The target is a YfiR/HmsC family protein from Sphingomonadales.

Target sequence: MPTLTSSAAAQRSDNTIQVLGRALSFLVPPFSGSITVAIVYEPGNQASVAEAEAMQRALRSGIRAGGVTLRPRMVASNALAQLDGARVAFVTRGINYGRVSAAAGPRSILTVSSDRRCATSGQCVMSISSGGRIQILVSRAAARAANLRFNTSFLMLVTEV

Starting minibinder: MDENLTREEKARRALRHLRREYRRARREPADGDDLIIRKFDLVSNFITLMRYIFGGDDNDEYAEELKAILNE

In silico complex, binder last:
């Protein structure tokens, strides 16, 4: 009788997804409908690959979060042209954040990482950290560089860096 | 009942509703990060209502009161 016992990691991934999808409604204009999330990973980095696989499993073939359906696409760091068509990039730990942000910014892709340092260094638009309670950090500089704007009330829900 | 309210009265009603719901959510123990998700939903609903009241654009007029509620 396994009442499904969510591991802490599985619960954090699900909550991260629910927060991410809801954040997209605060963009101006909001994202809506089916949104491709590029899960960007470094093939030679075990931690990056493990995080990417966990996110892919959590998103399955698509999951409803807020006003969007989030669908995964695995994108290797050596194939960043495959970011085309994605609106969100989940940037895994252990990857060169700067390279990913340089590819994502001109495409107006919202970059998000589990690593606080991605947002605090201005390389990701958002960091959703899960080392306990969820904390959401937003870099307005990175958002501006990607031509993304959030509703003012959203900024009251997050920590600006 | 809403047809005779001013836009300000409608906005104040929306703020009182949000404050009540947020207070309720804070008092209940939550599994994991349910409060954060509920907070996002409450603010999203508030923004949607404010857009209806004020004709579709962002309205910052009540931002400080929203901030005060969220920081209680």
């Amino acid at each position: 009788m396994p009442t499904l016992t969510s591991s802490a990691a599985a619960q954090r991934s699900d909550n991260t997804i629910q927060v991410l999808g809801r954040a997209l409604s605060f963009l101006v204009p909001p994202f809506s409908g089916s949104i491709t999330v590029a899960i960007v990973y470094e093939p030679g980095n075990q931690a990056s690959v493990a995080e990417a696989e966990a996110m892919q499993r959590a998103l399955r073939s698509g999951i409803r979060a807020g006003g969007v359906t989030l669908r995964p696409r695995m994108v290797a760091s050596n194939a960043l042209a495959q970011l085309d068509g994605a609106r969100v990039a989940f940037v895994t730990r252990g990857i060169n954040y700067g390279r990913v942000s340089a590819a994502a910014g001109p495409r107006s892709i919202l970059t998000v990482s589990s690593d606080r340092r991605c947002a605090t260094s201005g390389q990701c638009v958002m960091s959703i950290s899960s080392g306990g309670r969820i904390q959401i950090l937003v870099s307005r500089a990175a958002a501006r560089a990607a031509n993304l704007r959030f509703n003012t009330s959203f900024l009251m829900l997050v920590t600006e860096v | 009942m809403d047809e005779n309210l001013t836009r300000e009265e409608k906005a104040r009603r929306a703020l009182r509703h949000l404050r009540r719901e947020y207070r309720r959510a804070r008092r209940e123990p939550a599994d994991g990060d349910d409060l954060i998700i509920r907070k996002f939903d409450l603010v999203s609903n508030f923004i949607t209502l404010m857009r209806y009241i004020f004709g579709g654009d962002d309205n910052d007029e009540y931002a400080e009161e929203l901030k005060a509620i969220l920081n209680e």

Every structure and binding effect described here was computed from a predicted model of the complex, and none was measured.

The first mutant, L35R+L66Y, was expected to be a much weaker binder than the starting design. Binder L35, in helix 2, had made no steady contact, while L66, in helix 3, had rested against target S153 and M156. The mutant could not be placed on the target reliably. A bulky tyrosine may have crowded that patch, but the new arginine could also have been responsible.

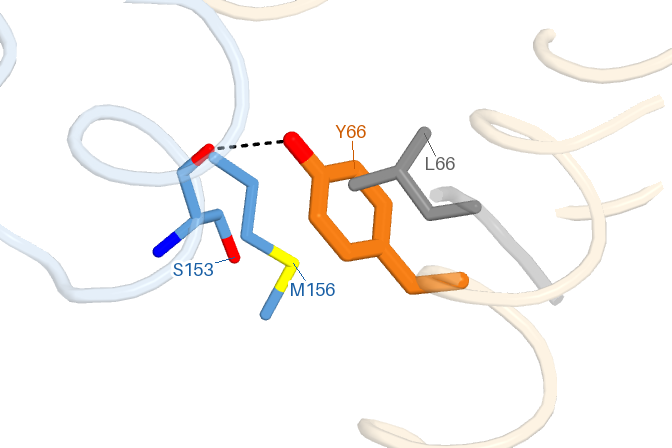
L66Y is shown beside target S153 and M156, with the old side chain gray, the new one orange and target residues blue. These views use one predicted model apiece and draw its polar contacts as dashes; the text counts only contacts that most of the models share.

D41Y+K67Y was predicted to diminish binding. In helix 2, binder D41 had formed a salt bridge with target R22. Tyrosine lay against target Q18 and R22 but could not pair charges, and binder D33 lost its hydrogen bond to target N15. In helix 3, Y67 touched target M156 just as lysine had. The missing salt bridge was a plausible cause, though it was not tested alone.

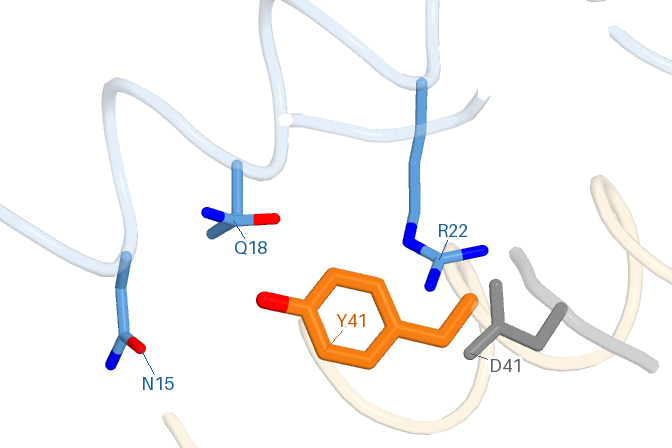
D41Y is shown with target N15, Q18 and R22.

L35W+F40Y+V43I+D58S was expected to reduce affinity sharply, and yielded no trustworthy binding pose. Binder F40 had occupied a largely hydrophobic pocket formed by target R22, A23, F26, I136, F154 and L157, with V43 alongside on target F26 and L157. Burying a hydroxyl or adding bulk there could have been costly. However, the mutant also put tryptophan at position 35 and replaced loop residue D58, which had hydrogen-bonded to target N151.

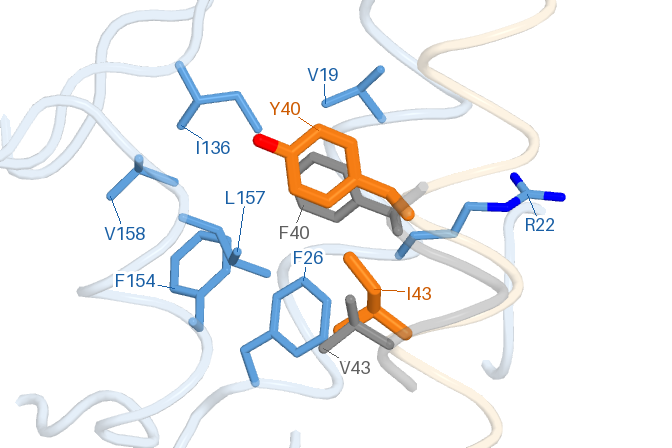
F40Y and V43I are shown among target residues including F26, I136, F154 and L157.

With I37S+L70W, the design was expected to be a far weaker binder, again without a dependable pose. Binder I37, in helix 2, had leaned on target R22, and L70, in helix 3, on target M156. Serine offers little nonpolar surface and tryptophan needs much more room than leucine, so either could have spoiled the fit.

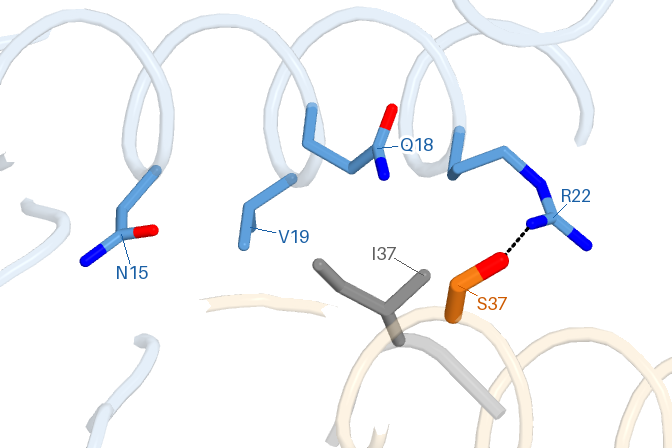
I37S is shown near target N15, Q18, V19 and R22.

G32K+D33E+D41E+R51Y, all in helix 2, was predicted to diminish binding greatly. Binder D33 had hydrogen-bonded to target N15 and the backbone of target I134; the longer glutamate touched both residues but made neither bond. E41 lost the salt bridge to target R22, and Y51 found no steady partner. K32 did reach target R133, although this brought like charges together. The combined loss of polar contacts probably mattered.

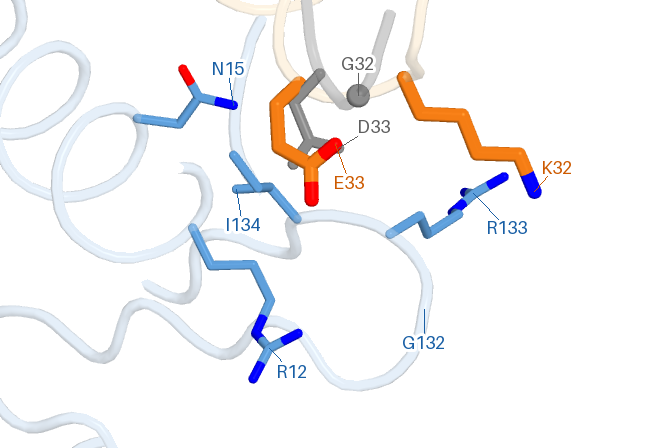
D33E and G32K are shown with target R12, N15, G132, R133 and I134.

On its own, F40V was expected to reduce affinity. Valine still touched target R22 and F26 but no longer reached A23, I136, F154 or L157. Binder V43 and L70 picked up contacts nearby, apparently too little to compensate. This suggested that the pocket needed a side chain long enough to reach into it.

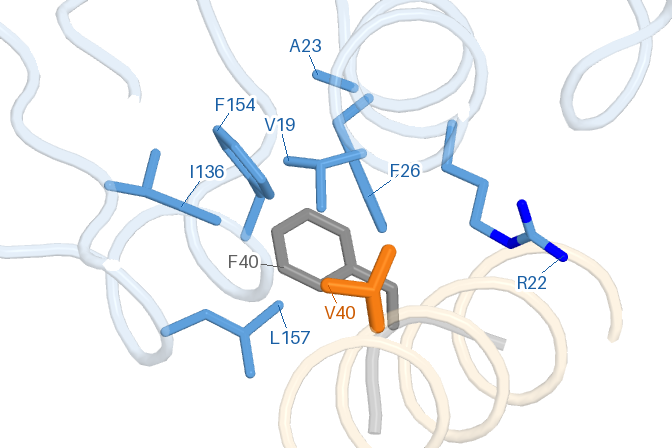
F40V is shown with target V19, R22, A23, F26, I136, F154 and L157.

D41E was predicted to leave binding about the same. Glutamate kept the salt bridge to target R22, so either acid could serve, and this change alone was unlikely to explain the earlier setback in which it took part. Other contacts shifted, including the loss of the bond between binder D33 and target N15, with no net effect.

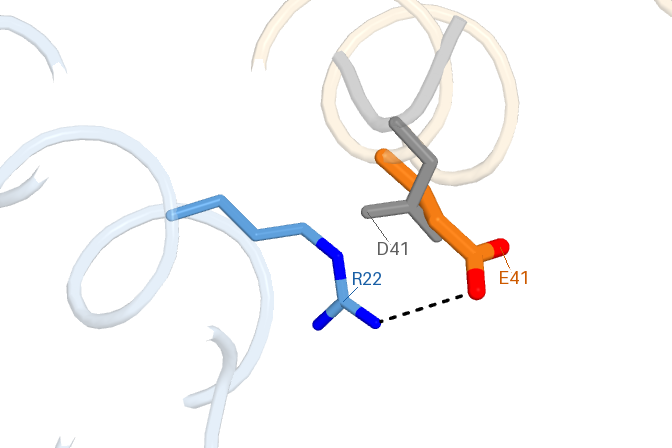
D41E is shown beside target R22.

D58S was expected to make little difference to affinity. Serine gave up the hydrogen bond from the binder's loop to target N151, and binder L66 slipped off target S153. The loop bond therefore seemed dispensable, perhaps because water can readily replace such a partner. The starting sequence remained the working design.

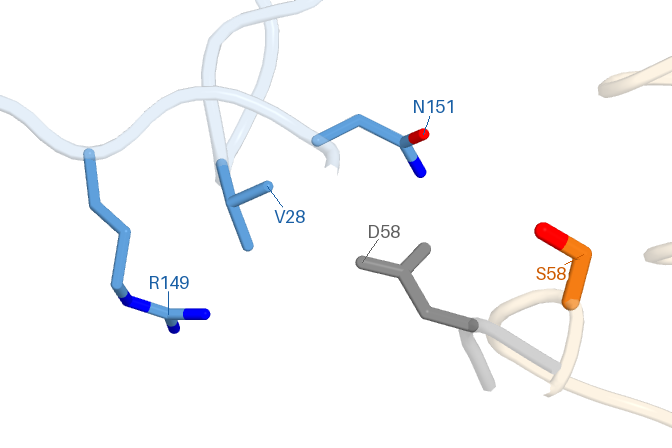
D58S is shown with target V28, R149 and N151.

The mutant D33G+I37V+K39E+E61D was expected to be a much weaker binder. Glycine removed the hydrogen bonds from binder position 33 to target N15 and I134, and may also have loosened helix 2. V37 still met target R22, E39 only grazed target L157 where lysine had packed, and position 61 stayed clear of the interface. Losing D33 was the likeliest explanation, though the other changes may have contributed.

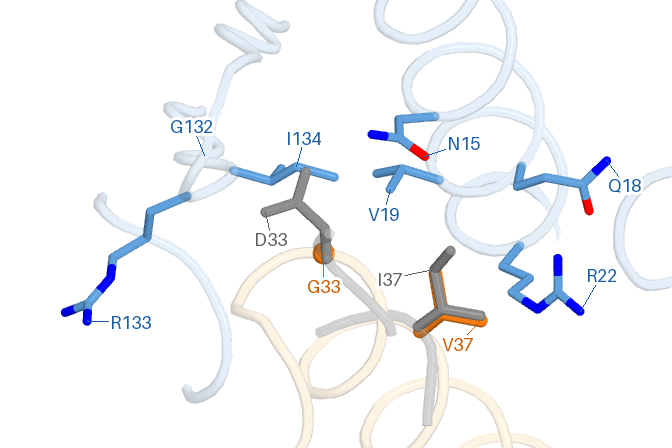
D33G and I37V are shown with target residues including N15, R22 and I134.

L35H+K39E was predicted to diminish binding. Binder H35 brushed target R133, and E39 lay against target L157 as lysine had, so the contacts did not explain the decline. Reversing a charge or removing a leucine might have affected the binder's own fold.

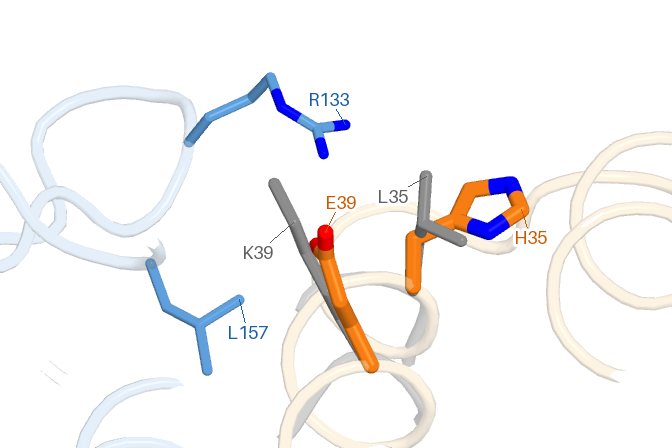
K39E and L35H are shown with target R133 and L157.

I47V was predicted to boost binding, and this mutant became the working design. In helix 2, isoleucine had touched target F26, N151 and S153. Valine, smaller by one carbon, kept F26 and N151 and let go of S153. Fewer contacts can accompany a better fit: the shorter branch may have let the helix settle more comfortably against a partly polar surface.

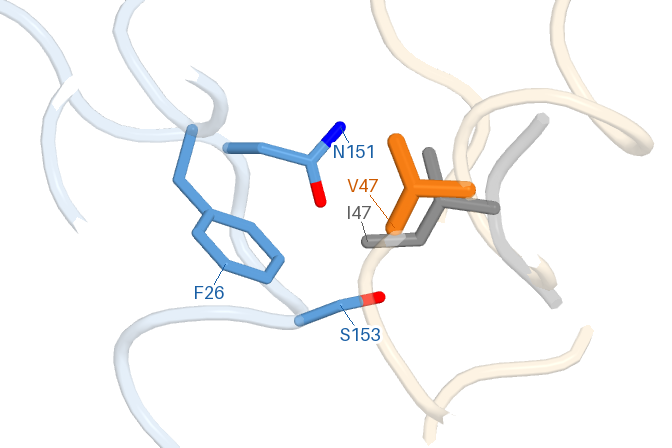
I47V is shown with target F26, N151 and S153.

Adding D60S+A63D in helix 3 was expected to enhance affinity further, and both changes were kept. Binder A63 had scarcely reached target M156, whereas aspartate packed against it and hydrogen-bonded to target T152. Position 60 largely withdrew from T152. Elsewhere, binder R51 gained bonds to the backbone of target S25 and L27, and binder N59 bonded to target N151, while binder D58 lost its links to target R149 and N151. The new polar contacts probably outweighed the old, but the two changes were not tested separately.

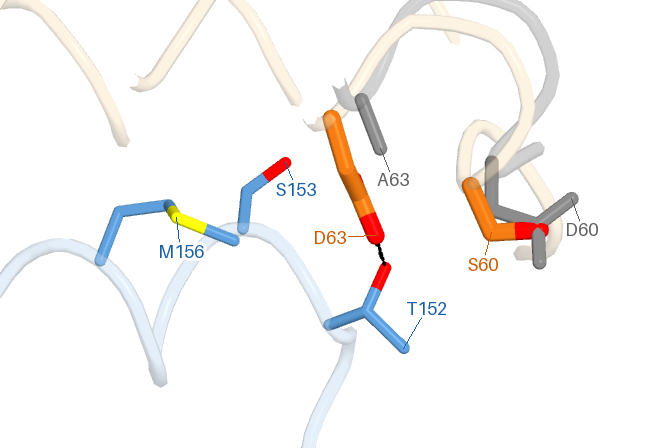
A63D and D60S are shown with target T152, S153 and M156.

R51I was expected to make a weaker binder than the working design. From helix 2, the arginine had hydrogen-bonded to the backbone of target S25 and L27 and rested on target P30. Isoleucine made no steady contact, and the bond between binder S44 and target S25 also disappeared. A long hydrogen-bond donor appeared to suit these backbone carbonyls, which a short hydrocarbon side chain cannot satisfy.

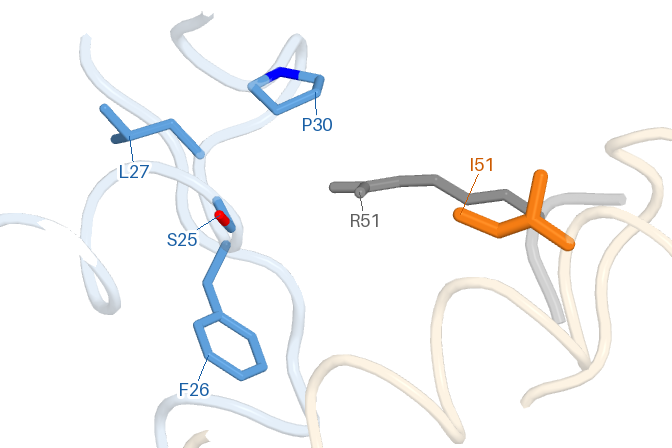
R51I is shown with target S25, F26, L27 and P30.

For D31P+K67E, predicted binding was essentially unchanged. Binder position 31, in a loop, stayed away from the target, and E67 lay against target M156 as lysine had. Tolerance of a reversed charge suggested that this contact relied on the side chain's carbon stem. The working design stayed as it was.

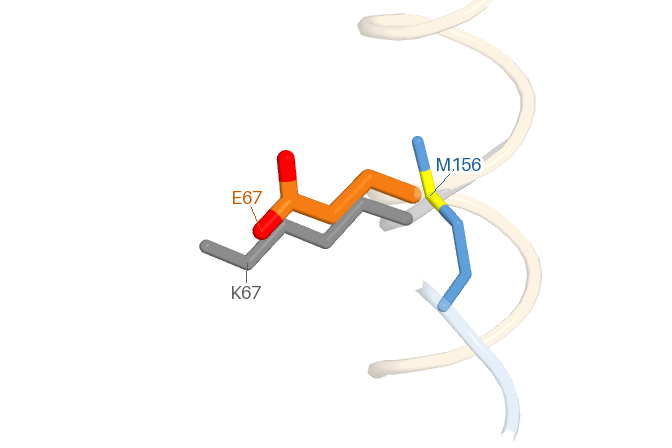
K67E is shown beside target M156.

V47M+R51Y was expected to reduce affinity severely. Methionine restored the contact with target S153 that valine had shed, while tyrosine lost the arginine's bonds to the target backbone. Binder D57 also lost its contacts with target V28 and N151. The result agreed with a preference for a small residue at 47 and arginine at 51, though the share of each was unknown.

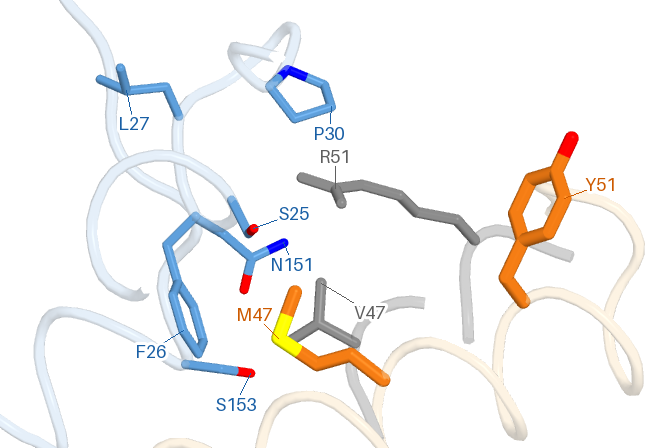
V47M and R51Y are shown with target S25, F26, L27, P30, N151 and S153.

R13I was predicted to have no appreciable effect on binding and was not kept. This position lay in the binder's helix 1, and neither side chain made steady contact with the target.

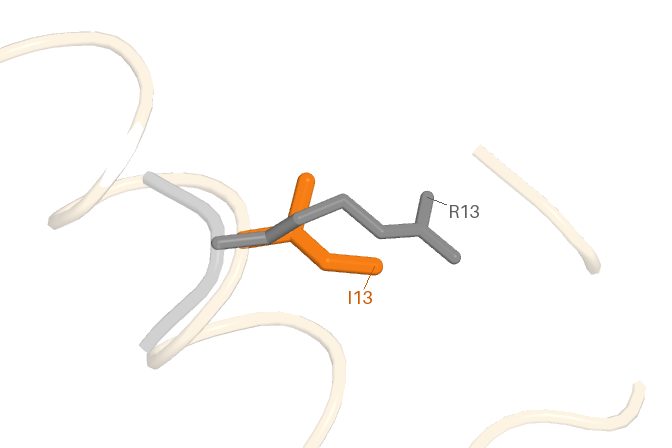
R13I is shown with no target residue close enough to draw.

The mutant F40L+K67R was expected to bind about as well as the working design and did not replace it. Leucine matched the phenylalanine's contacts with target V19, R22, I136, F154 and L157, and R67 stayed on target M156. Taken with the valine result, this suggested that the pocket needed hydrophobic reach but could do without an aromatic ring.

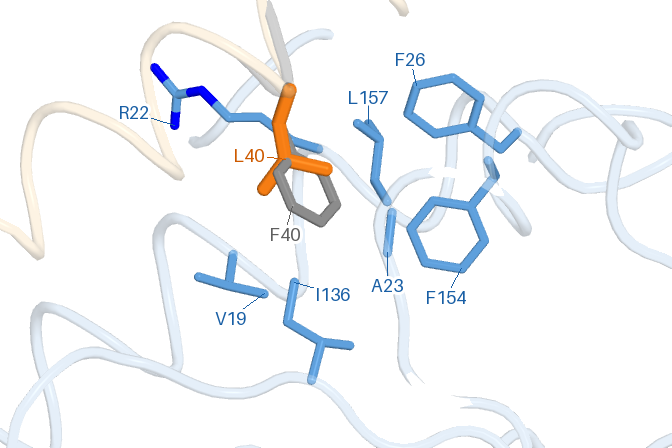
F40L is shown with target residues including V19, R22, I136, F154 and L157.

G32P+F40L+N59F+K67R was expected to be a stronger binder, and all of these changes entered the working design. At the start of helix 2, P32 packed against target R133, which glycine had only skimmed. In the loop, F59 gave up hydrogen bonds to target N151 and S153, while binder D57 traded a backbone bond to N151 for a side-chain one. L40 touched target V19, R22 and F154, and R67 remained on target M156. Since F40L+K67R had been neutral, the gain probably required G32P, N59F or both. Proline may have stiffened the helix's first turn, but the contacts offered no direct explanation for a benefit from F59.

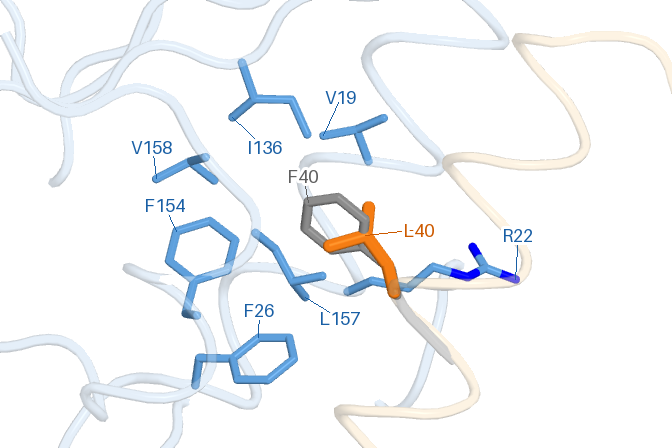
F40L is shown with target V19, R22, F26, I136, F154, L157 and V158.

That mutant was the best overall, carrying G32P+F40L+I47V+N59F+D60S+A63D+K67R. It had a confidently modelled interface and was expected to be a much stronger binder than the starting design.

Final sequence: MDENLTREEKARRALRHLRREYRRARREPADPDDLIIRKLDLVSNFVTLMRYIFGGDDFSEYDEELRAILNE

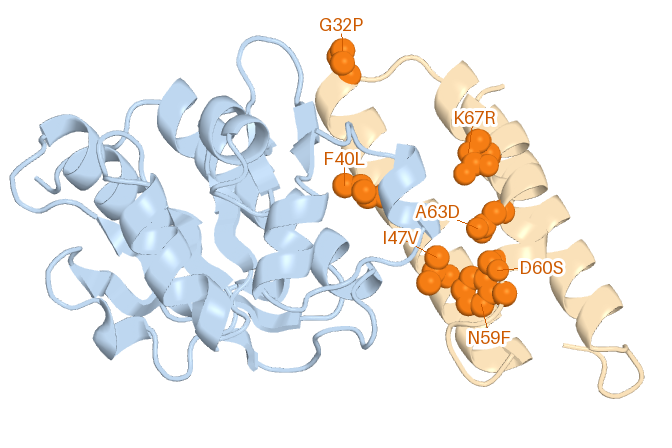
The whole final complex is shown with the target pale blue, the binder pale orange and side chains that differ from the start as orange spheres.

For this target, the predictions favored a binder whose helix 2 combined a hydrophobic middle with polar anchors. Binder position 40 needed leucine or phenylalanine to reach the pocket around target V19, R22 and F154, and position 47 did best with a small valine beside target F26 and N151. Binder I36, I37 and V43 supplied the surrounding packing, although none was changed alone. The favored anchors were D33 against target N15 and I134, either acid at 41 against target R22, and, most clearly, R51 against the backbone of target S25 and L27.

In helix 3, the predictions favored D63, introduced with S60, bonding to target T152, while binder L66 and L70 covered target M156. Position 67 accepted long side chains of either charge. The best design also paired P32, against target R133, with F59 in the loop.

The changes to avoid, by these predictions, were shortening position 40 to valine and removing the arginine at 51. Replacing D33, losing the acid at 41, replacing L35, reversing the charge at 39 and adding bulk at 47, 66 or 70 also accompanied weaker predicted binding, but only in combination with other changes, so those cautions were less certain.